Researcher: The target is an RNA polymerase sigma factor from Pseudomonadota.

Target sequence: MSTGEAGDAAGPAFRQQVVAMLPRLRRFARGLTGGSAADADDLVQIAVMRAIERAGQWVVGTRLDSWLFRIVHNAWIDEVRSRKVREADPDADFDRMVGDHGEPRVEASLTLEAVRKATAKLPEEQRAVLMLVCVEGLSYRDAADSLGVPIGTVMSRLARARAALAARLGGARPGAAGGNVIKLG

Starting minibinder: FEEQVRRIEEFIDEVEAEVEDDEDRRELDAIRSAFRKSAREMRELRADEEPGVTEEEFQEHAQQAFNLFRALLSDLFRTVRAKKAARQ

Predicted structure:
């Protein structure tokens, strides 16, 4: 193990770095959980516990943020897998949430708010890549490492995410539900 | 690539000249920041010469990013222009 902090892996300095990352980890977790703040907070708590437990596995000289994002993502994968084993289907509709009854605030939408809403509707894997690269600022390589996929997969998912966002912005005006809303499938 | 970056920067300047609200200015600044970050990331991808990333793949990938930023700017520009028309 080549980490210079191996003797103090879970010490105060490491914990301070993890605490400094909390806002970014929460933002990513909200993207993964589909906007559930309670699920995102639970996910972050699990990931922080694992990060402290596994602090000696972090290789000094590598990016701590990408390592922490990987821990969050792996915790989410485990949680999704556990839910399928433990629960038949009680939560199937819970994350469909408020989006279907978004009563209109018809103000000319802020462009970034429209992007945020459209991002929430992306397939999970596309949303994760968009968040890591465009929001959190990871390089394509670091995002690939965090998600455990080849860099070409990062590129294709990001391209699909961008195309979907552009279509929602450049097609019908957001909220033109009576008109030209393209069917979901 | 660099030509399209320049055209989007010009579009940002065009929108900026019309913006009068603090809210729209904040939104434009956020778009500008996100665009510059994306351009930097794509330049880094090309400079790293990742195996399996051809020039054709890079250009197609970049085009999707540019399409999104044009859509964002067009949407904001429409909003800014509508506000100015309403103030007549």
């Amino acid at each position: 193990m080549s980490t210079g902090e191996a003797g103090d892996a879970a010490g105060p300095a490491f914990r301070q770095q993890v605490v400094a990352m909390l806002p970014r980890l929460r933002r990513f977790a909200r993207g993964l959980t589909g906007g559930s703040a309670a699920d995102a907070d639970d996910l972050v708590q699990i990931a922080v516990m694992r990060a402290i437990e596994r602090a000696g596995q972090w290789v000094v000289g590598t990016r701590l943020d990408s390592w922490l994002f990987r821990i969050v993502h792996n915790a989410w994968i485990d949680e999704v897998r556990s839910r399928k084993v433990r629960e038949a289907d009680p939560d199937a509709d819970f994350d469909r949430m408020v989006g279907d009854h978004g009563e209109p605030r018809v103000e000319a939408s802020l462009t970034l708010e429209a992007v945020r809403k459209a991002t929430a509707k992306l397939p999970e894997e596309q949303r994760a890549v968009l968040m890591l690269v465009c929001v959190e600022g990871l390089s394509y390589r670091d995002a690939a490492d965090s998600l455990g996929v080849p860099i070409g997969t990062v590129m294709s998912r990001l391209a699909r995410a961008r195309a979907a966002l552009a279509a929602r912005l450049g097609g019908a005006r957001p909220g033109a539900a009576g008109g030209n809303v393209i069917k979901l499938g | 690539f660099e030509e399209q970056v320049r055209r989007i920067e010009e579009f940002i300047d065009e929108v900026e000249a019309e913006v009068e609200d603090d809210e729209d200015r904040r939104e434009l600044d956020a778009i500008r920041s996100a665009f510059r970050k994306s351009a930097r990331e794509m330049r880094e991808l090309r400079a790293d010469e990742e195996p399996g990333v051809t020039e054709e793949e890079f250009q197609e990938h970049a085009q999707q990013a540019f399409n999104l930023f044009r859509a964002l700017l067009s949407d904001l520009f429409r909003t800014v222009r509508a506000k100015k028309a309403a103030r007549q």

Modeller: All structures and binding effects here are computed, and none is measured.

Researcher: The first round makes L68→R and D75→L in binder helix 3. L68 lies against target R162 and L165, and D75 hydrogen-bonds to target T111. What happens?

Modeller: Predicted binding is far weaker, with no reliable placement of the binder, so the start remains the parent sequence. Arginine may be repelled by target R162, and leucine cannot make the aspartate's hydrogen bond, but either substitution could be responsible.

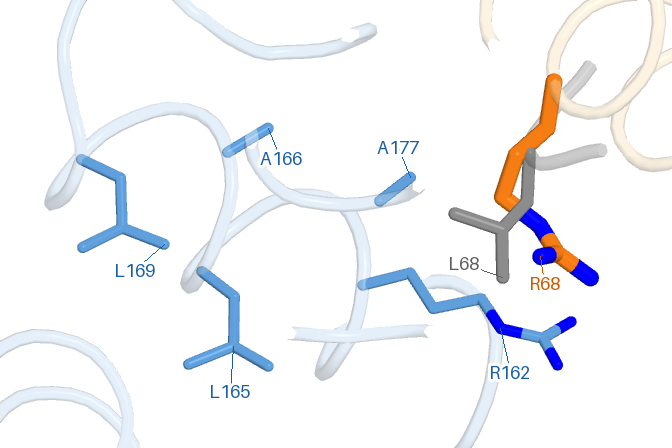
L68→R near target R162, L165 and A166, with the old side chain gray, the new one orange and target residues blue. Throughout, dashed lines are the polar contacts of just the one model drawn; only those that persist from model to model count as bonds in the text.

Researcher: What about E41→A in helix 2? The glutamate only grazes target V133, G137, L138 and Y140.

Modeller: Predicted affinity increases greatly, and this becomes the parent sequence. The binder shifts, bringing its A41 and M42 against target Y140. Binder K37 gains a hydrogen bond to the target's V135 backbone but nears target R27, while binder H61 loses its bond to the target's M155 backbone. Removing an unpaired charge from a tight space probably lets the helix settle.

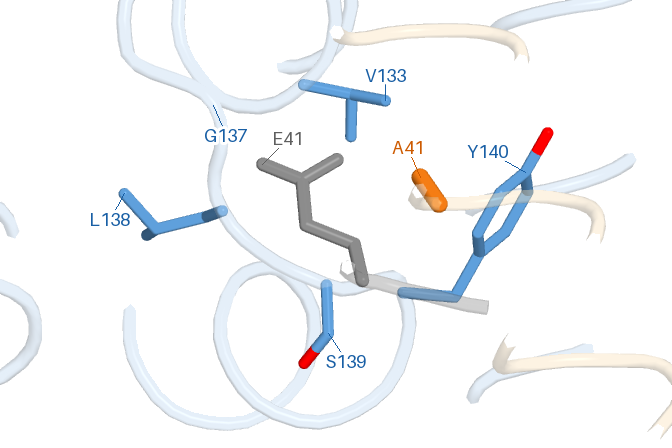
E41→A beside target V133, G137 and Y140.

Researcher: Next come L45→R and R70→L. In helix 2, L45 touches target Y140 and M155; R70, in helix 3, has no lasting contact.

Modeller: The pair is expected to hurt badly and is dropped. No dependable complex emerges. Burying a charge where leucine covers a hydrophobic patch is the likeliest cause, though the substitutions are not separated.

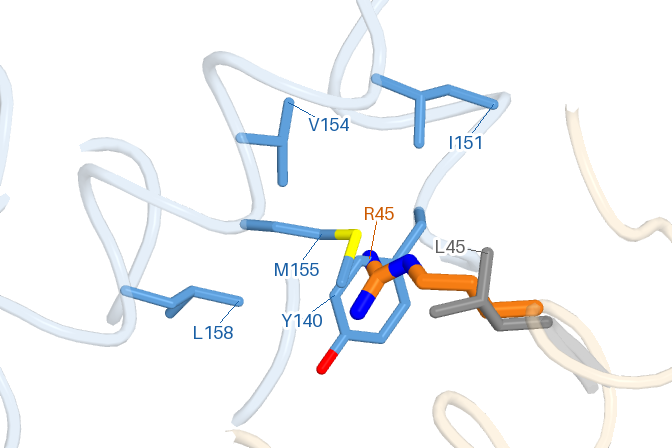
L45→R overlaid on the earlier design's pose, near target Y140, I151 and M155.

Researcher: And A65→E in helix 3, where alanine sits against target R162?

Modeller: Predicted affinity decreases sharply, so alanine stays. The glutamate does form a salt bridge with R162, but the binder shifts: its Q64 stops packing against target A159, and its L68 leaves target L165 and A166. The larger side chain seems to cost more in fit than the charge pair repays.

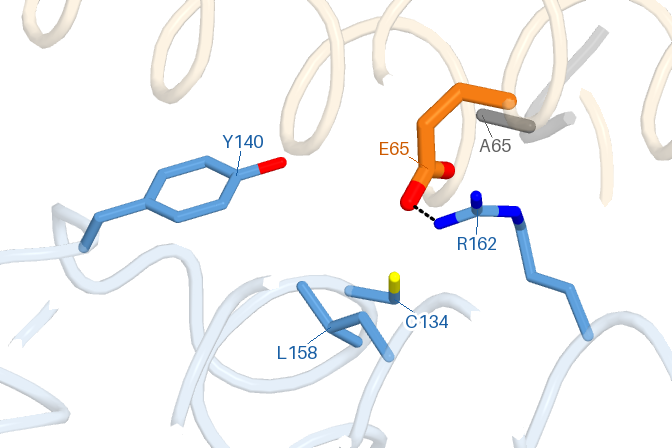
A65→E near target Y140, L158 and R162.

Researcher: How do E44→R and H61→F fare? E44 in helix 2 brushes target S139. H61 in helix 3 hydrogen-bonds to target Y140 and R162 and nestles among Y140, M155 and L158.

Modeller: Together they are predicted to weaken binding greatly, and neither is kept. The binder's placement becomes uncertain. Phenylalanine cannot make histidine's hydrogen bonds, a plausible cause, although this round alone cannot clear E44→R.

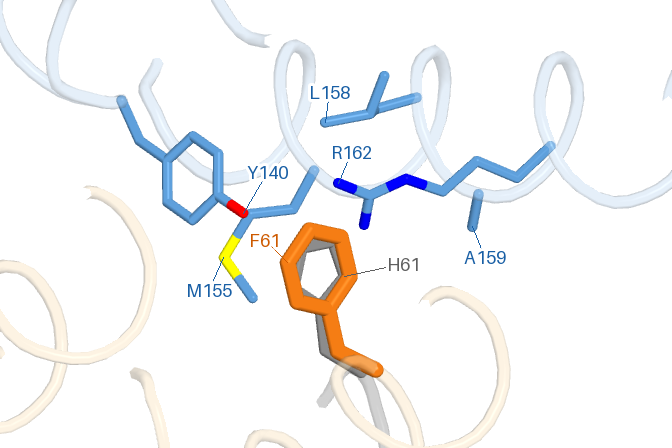
H61→F among target Y140, M155, L158 and R162.

Researcher: What if H61→W alone replaces that histidine, with its bonds to target Y140 and R162?

Modeller: Predicted binding is again far weaker, and the parent sequence stands. There is no trustworthy pose to inspect. Since phenylalanine and tryptophan are both aromatic, the site probably depends on histidine's compact size and the placement of its nitrogens.

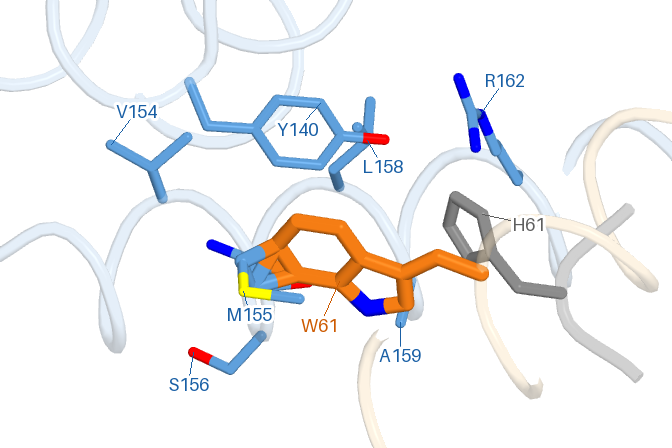
H61→W among target Y140, M155, L158 and R162.

Researcher: Now E27→L and K37→N, both in helix 2. In the parent sequence, E27 has no steady partner. K37 touches target C134 and G137, bonds to the V135 backbone and lies near target R27.

Modeller: Predicted affinity increases, and both enter the parent sequence. In a shifted pose, L27 meets target L110, T111 and L112, while N37 hydrogen-bonds to the target backbone at both C134 and V135. Binder Q64 also gains a bond to target R162. New hydrophobic contact, an added backbone bond and relief of charge repulsion could each contribute, so neither substitution takes sole credit.

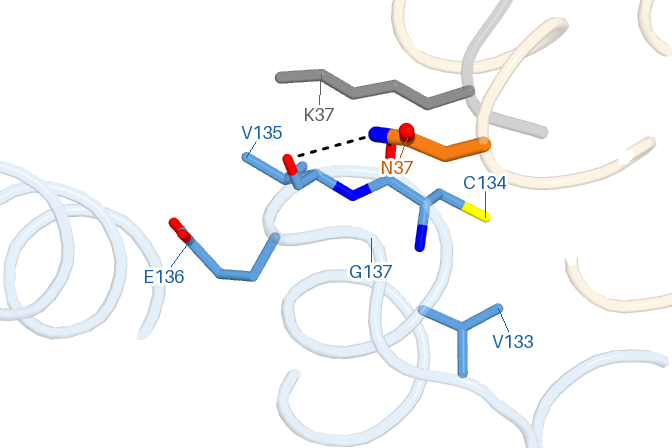
K37→N beside target C134, V135 and G137.

Researcher: What of L27→R with L72→F? L27 covers target L110 through L112, and L72 in helix 3 touches target L110.

Modeller: Predicted binding is about the same, so both leucines stay. Binder R27 touches target T111 and bonds to the L110 backbone, while F72 reaches target L110, V115 and L169. Both may be tolerated, or a gain from one may mask a loss from the other.

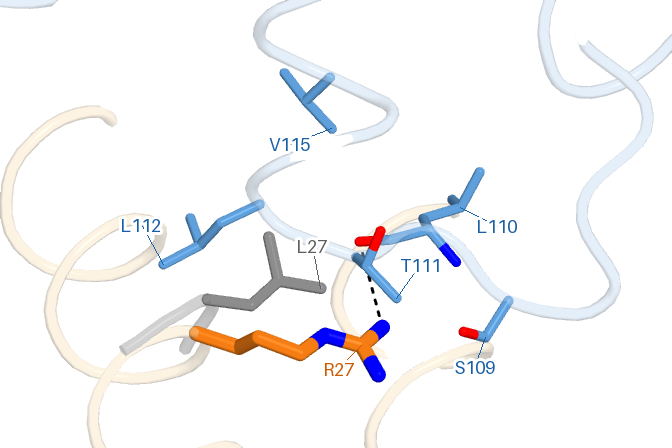
L27→R near target L110, T111 and L112.

Researcher: Then Q64→T in helix 3? The glutamine rests on target A159 and R162, hydrogen-bonding to the first's backbone and to the second.

Modeller: It leaves predicted affinity essentially unchanged and is not adopted. Threonine keeps the packing without those bonds, while contacts appear elsewhere, including binder D48 with target R141. The glutamine's bonds look dispensable, or readily compensated.

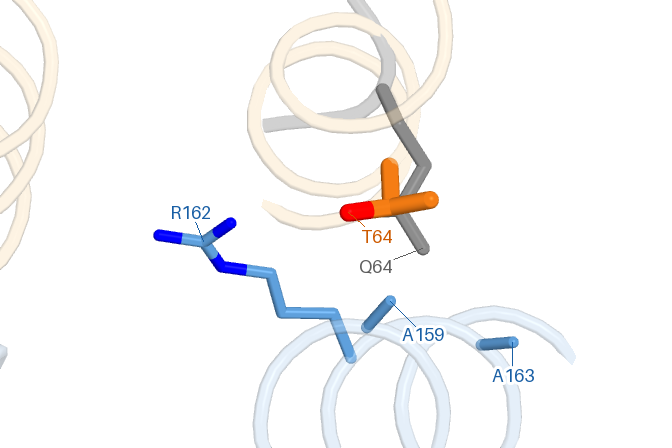
Q64→T beside target A159, R162 and A163.

Researcher: This round pairs A41→T with E44→R. A41 sits against target Y140, and E44 skims target S139.

Modeller: The pair is expected neither to help nor to hurt, and the parent sequence holds. T41 touches target V133, G137, S139 and Y140; R44 lies on S139, near the like charge of target R63. A small polar residue apparently fits at 41. Tolerance of R44 here also points toward H61→F as the cause of that earlier pair's loss.

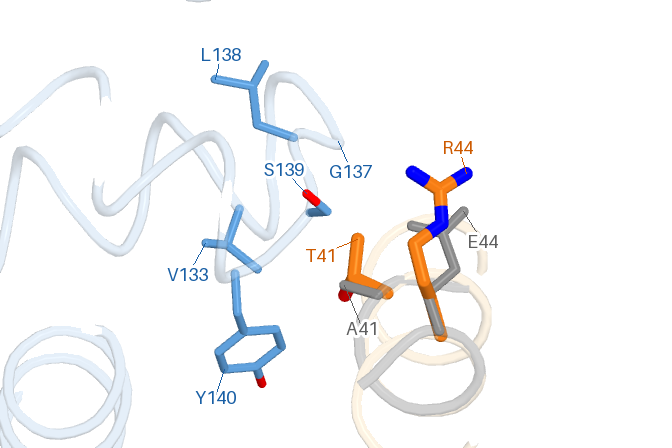
A41→T and E44→R near target V133, G137, S139 and Y140.

Researcher: What does P51→A do? The proline, in the loop between helices 2 and 3, makes no consistent target contact.

Modeller: Predicted binding hardly moves, so proline remains. A51 touches target I151, while binder E50 loses both I151 and its salt bridge to target R141, which now pairs with binder D48. The loop seems to exchange contacts of similar worth.

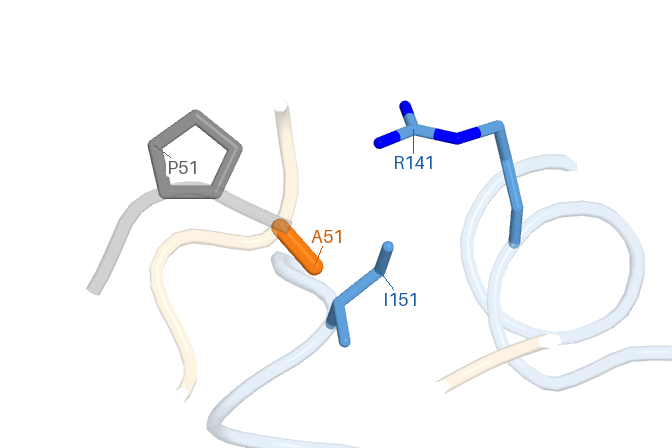
P51→A near target R141 and I151, with the old binder overlaid on the new pose.

Researcher: And D75→G in helix 3? The aspartate now leans on target L110.

Modeller: There is no clear change in predicted affinity, and glycine is not carried forward. It has no steady contact, and as the binder shifts, its L72 and T79 leave target L110 and S109. Those contacts may matter little, or be offset by gains such as binder L68 reaching target L165.

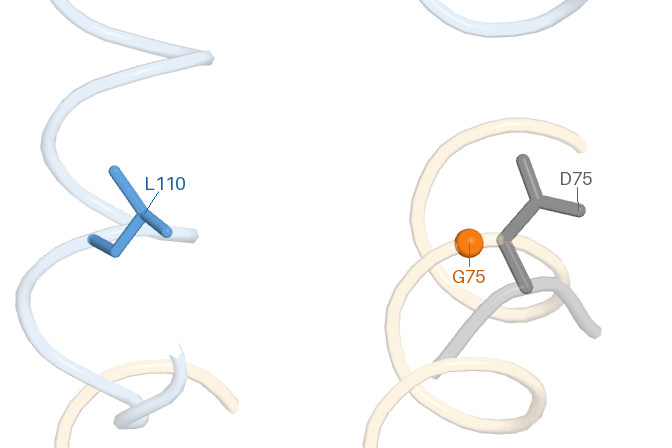
D75→G beside target L110.

Researcher: How about E50→D in the loop, where glutamate pairs with target R141 and touches I151?

Modeller: Predicted affinity stays level, and E50 is retained. The shorter aspartate scarcely reaches R141, but binder D48 forms a salt bridge to it, which probably compensates.

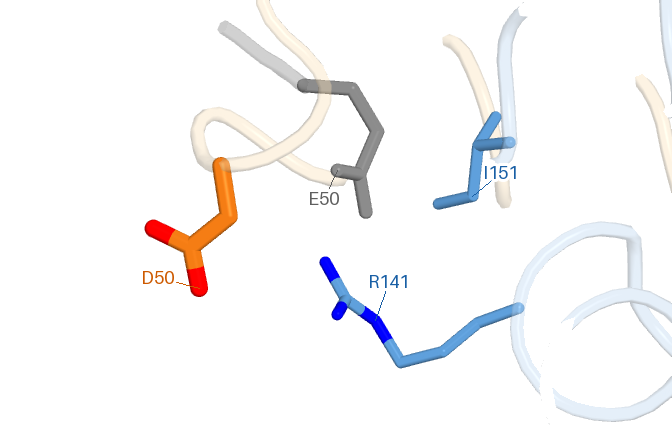
E50→D near target R141 and I151.

Researcher: What follows from L68→F in helix 3? The leucine lies against target R162 and A166.

Modeller: Binding is predicted to be much the same, leaving the parent sequence as it is. The ring contacts target R162 and L165, while binder L72 loses target L110. This position appears to have room for a larger hydrophobic group, without profiting from it.

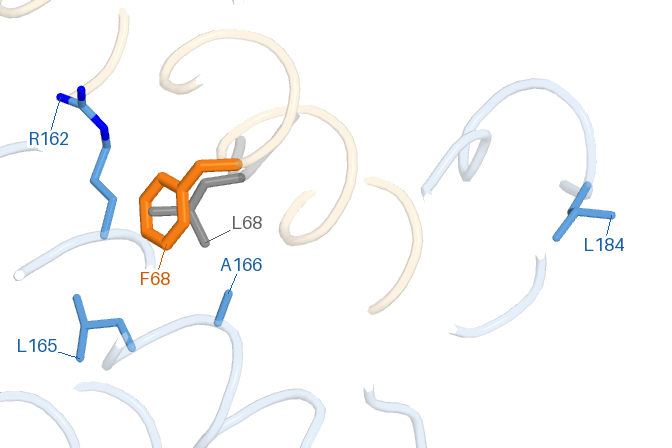
L68→F near target R162, L165 and A166.

Researcher: And A41→M, replacing the helix 2 alanine that rests on target Y140?

Modeller: That is predicted to weaken binding greatly, so alanine stays. Methionine reaches target V133 as well as Y140, but binder Q64 loses target R162 and binder L72 loses target L110. Similar losses occur in neutral rounds, so the contacts do not fully explain this. With alanine and threonine tolerated, and glutamate and methionine disfavored, length is probably the problem, even without charge.

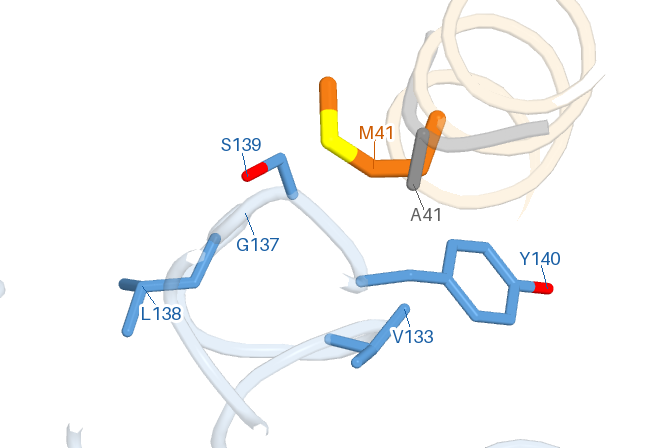
A41→M beside target V133, G137 and Y140.

Researcher: Which design ranks best overall?

Modeller: The one carrying E27→L, K37→N and E41→A, whose predicted binding is far stronger than the start's.

Its sequence: FEEQVRRIEEFIDEVEAEVEDDEDRRLLDAIRSAFRNSARAMRELRADEEPGVTEEEFQEHAQQAFNLFRALLSDLFRTVRAKKAARQ

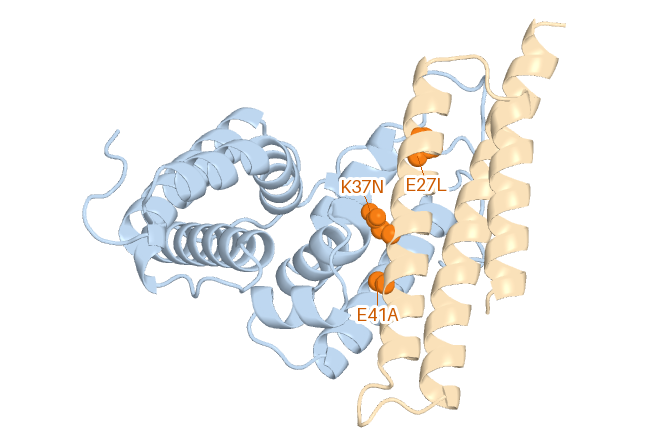
The final complex, with the target pale blue, the binder pale orange and side chains that differ from the start as orange spheres.

Researcher: So what does this target want from a binder?

Modeller: The predictions favor two helices fitted closely around target Y140, M155 and R162. On the binder, that means a short side chain at 41, alanine at 65 and histidine at 61, bonding to target Y140. Hydrophobic residues suit 45 and 68, with either leucine or phenylalanine serving at 68.

They also favor leucine at 27 together with asparagine at 37, the first against target L110 through L112 and the second bonding to the target backbone at C134 and V135. Binder positions 50, 51, 64 and 75 accept the substitutions tried, and an acid at either 48 or 50 can pair with target R141.

They argue against long side chains at 41, larger aromatics at 61 and glutamate at 65, despite its salt bridge. Arginine at 45 or 68 also looks risky, although each appears only alongside another substitution.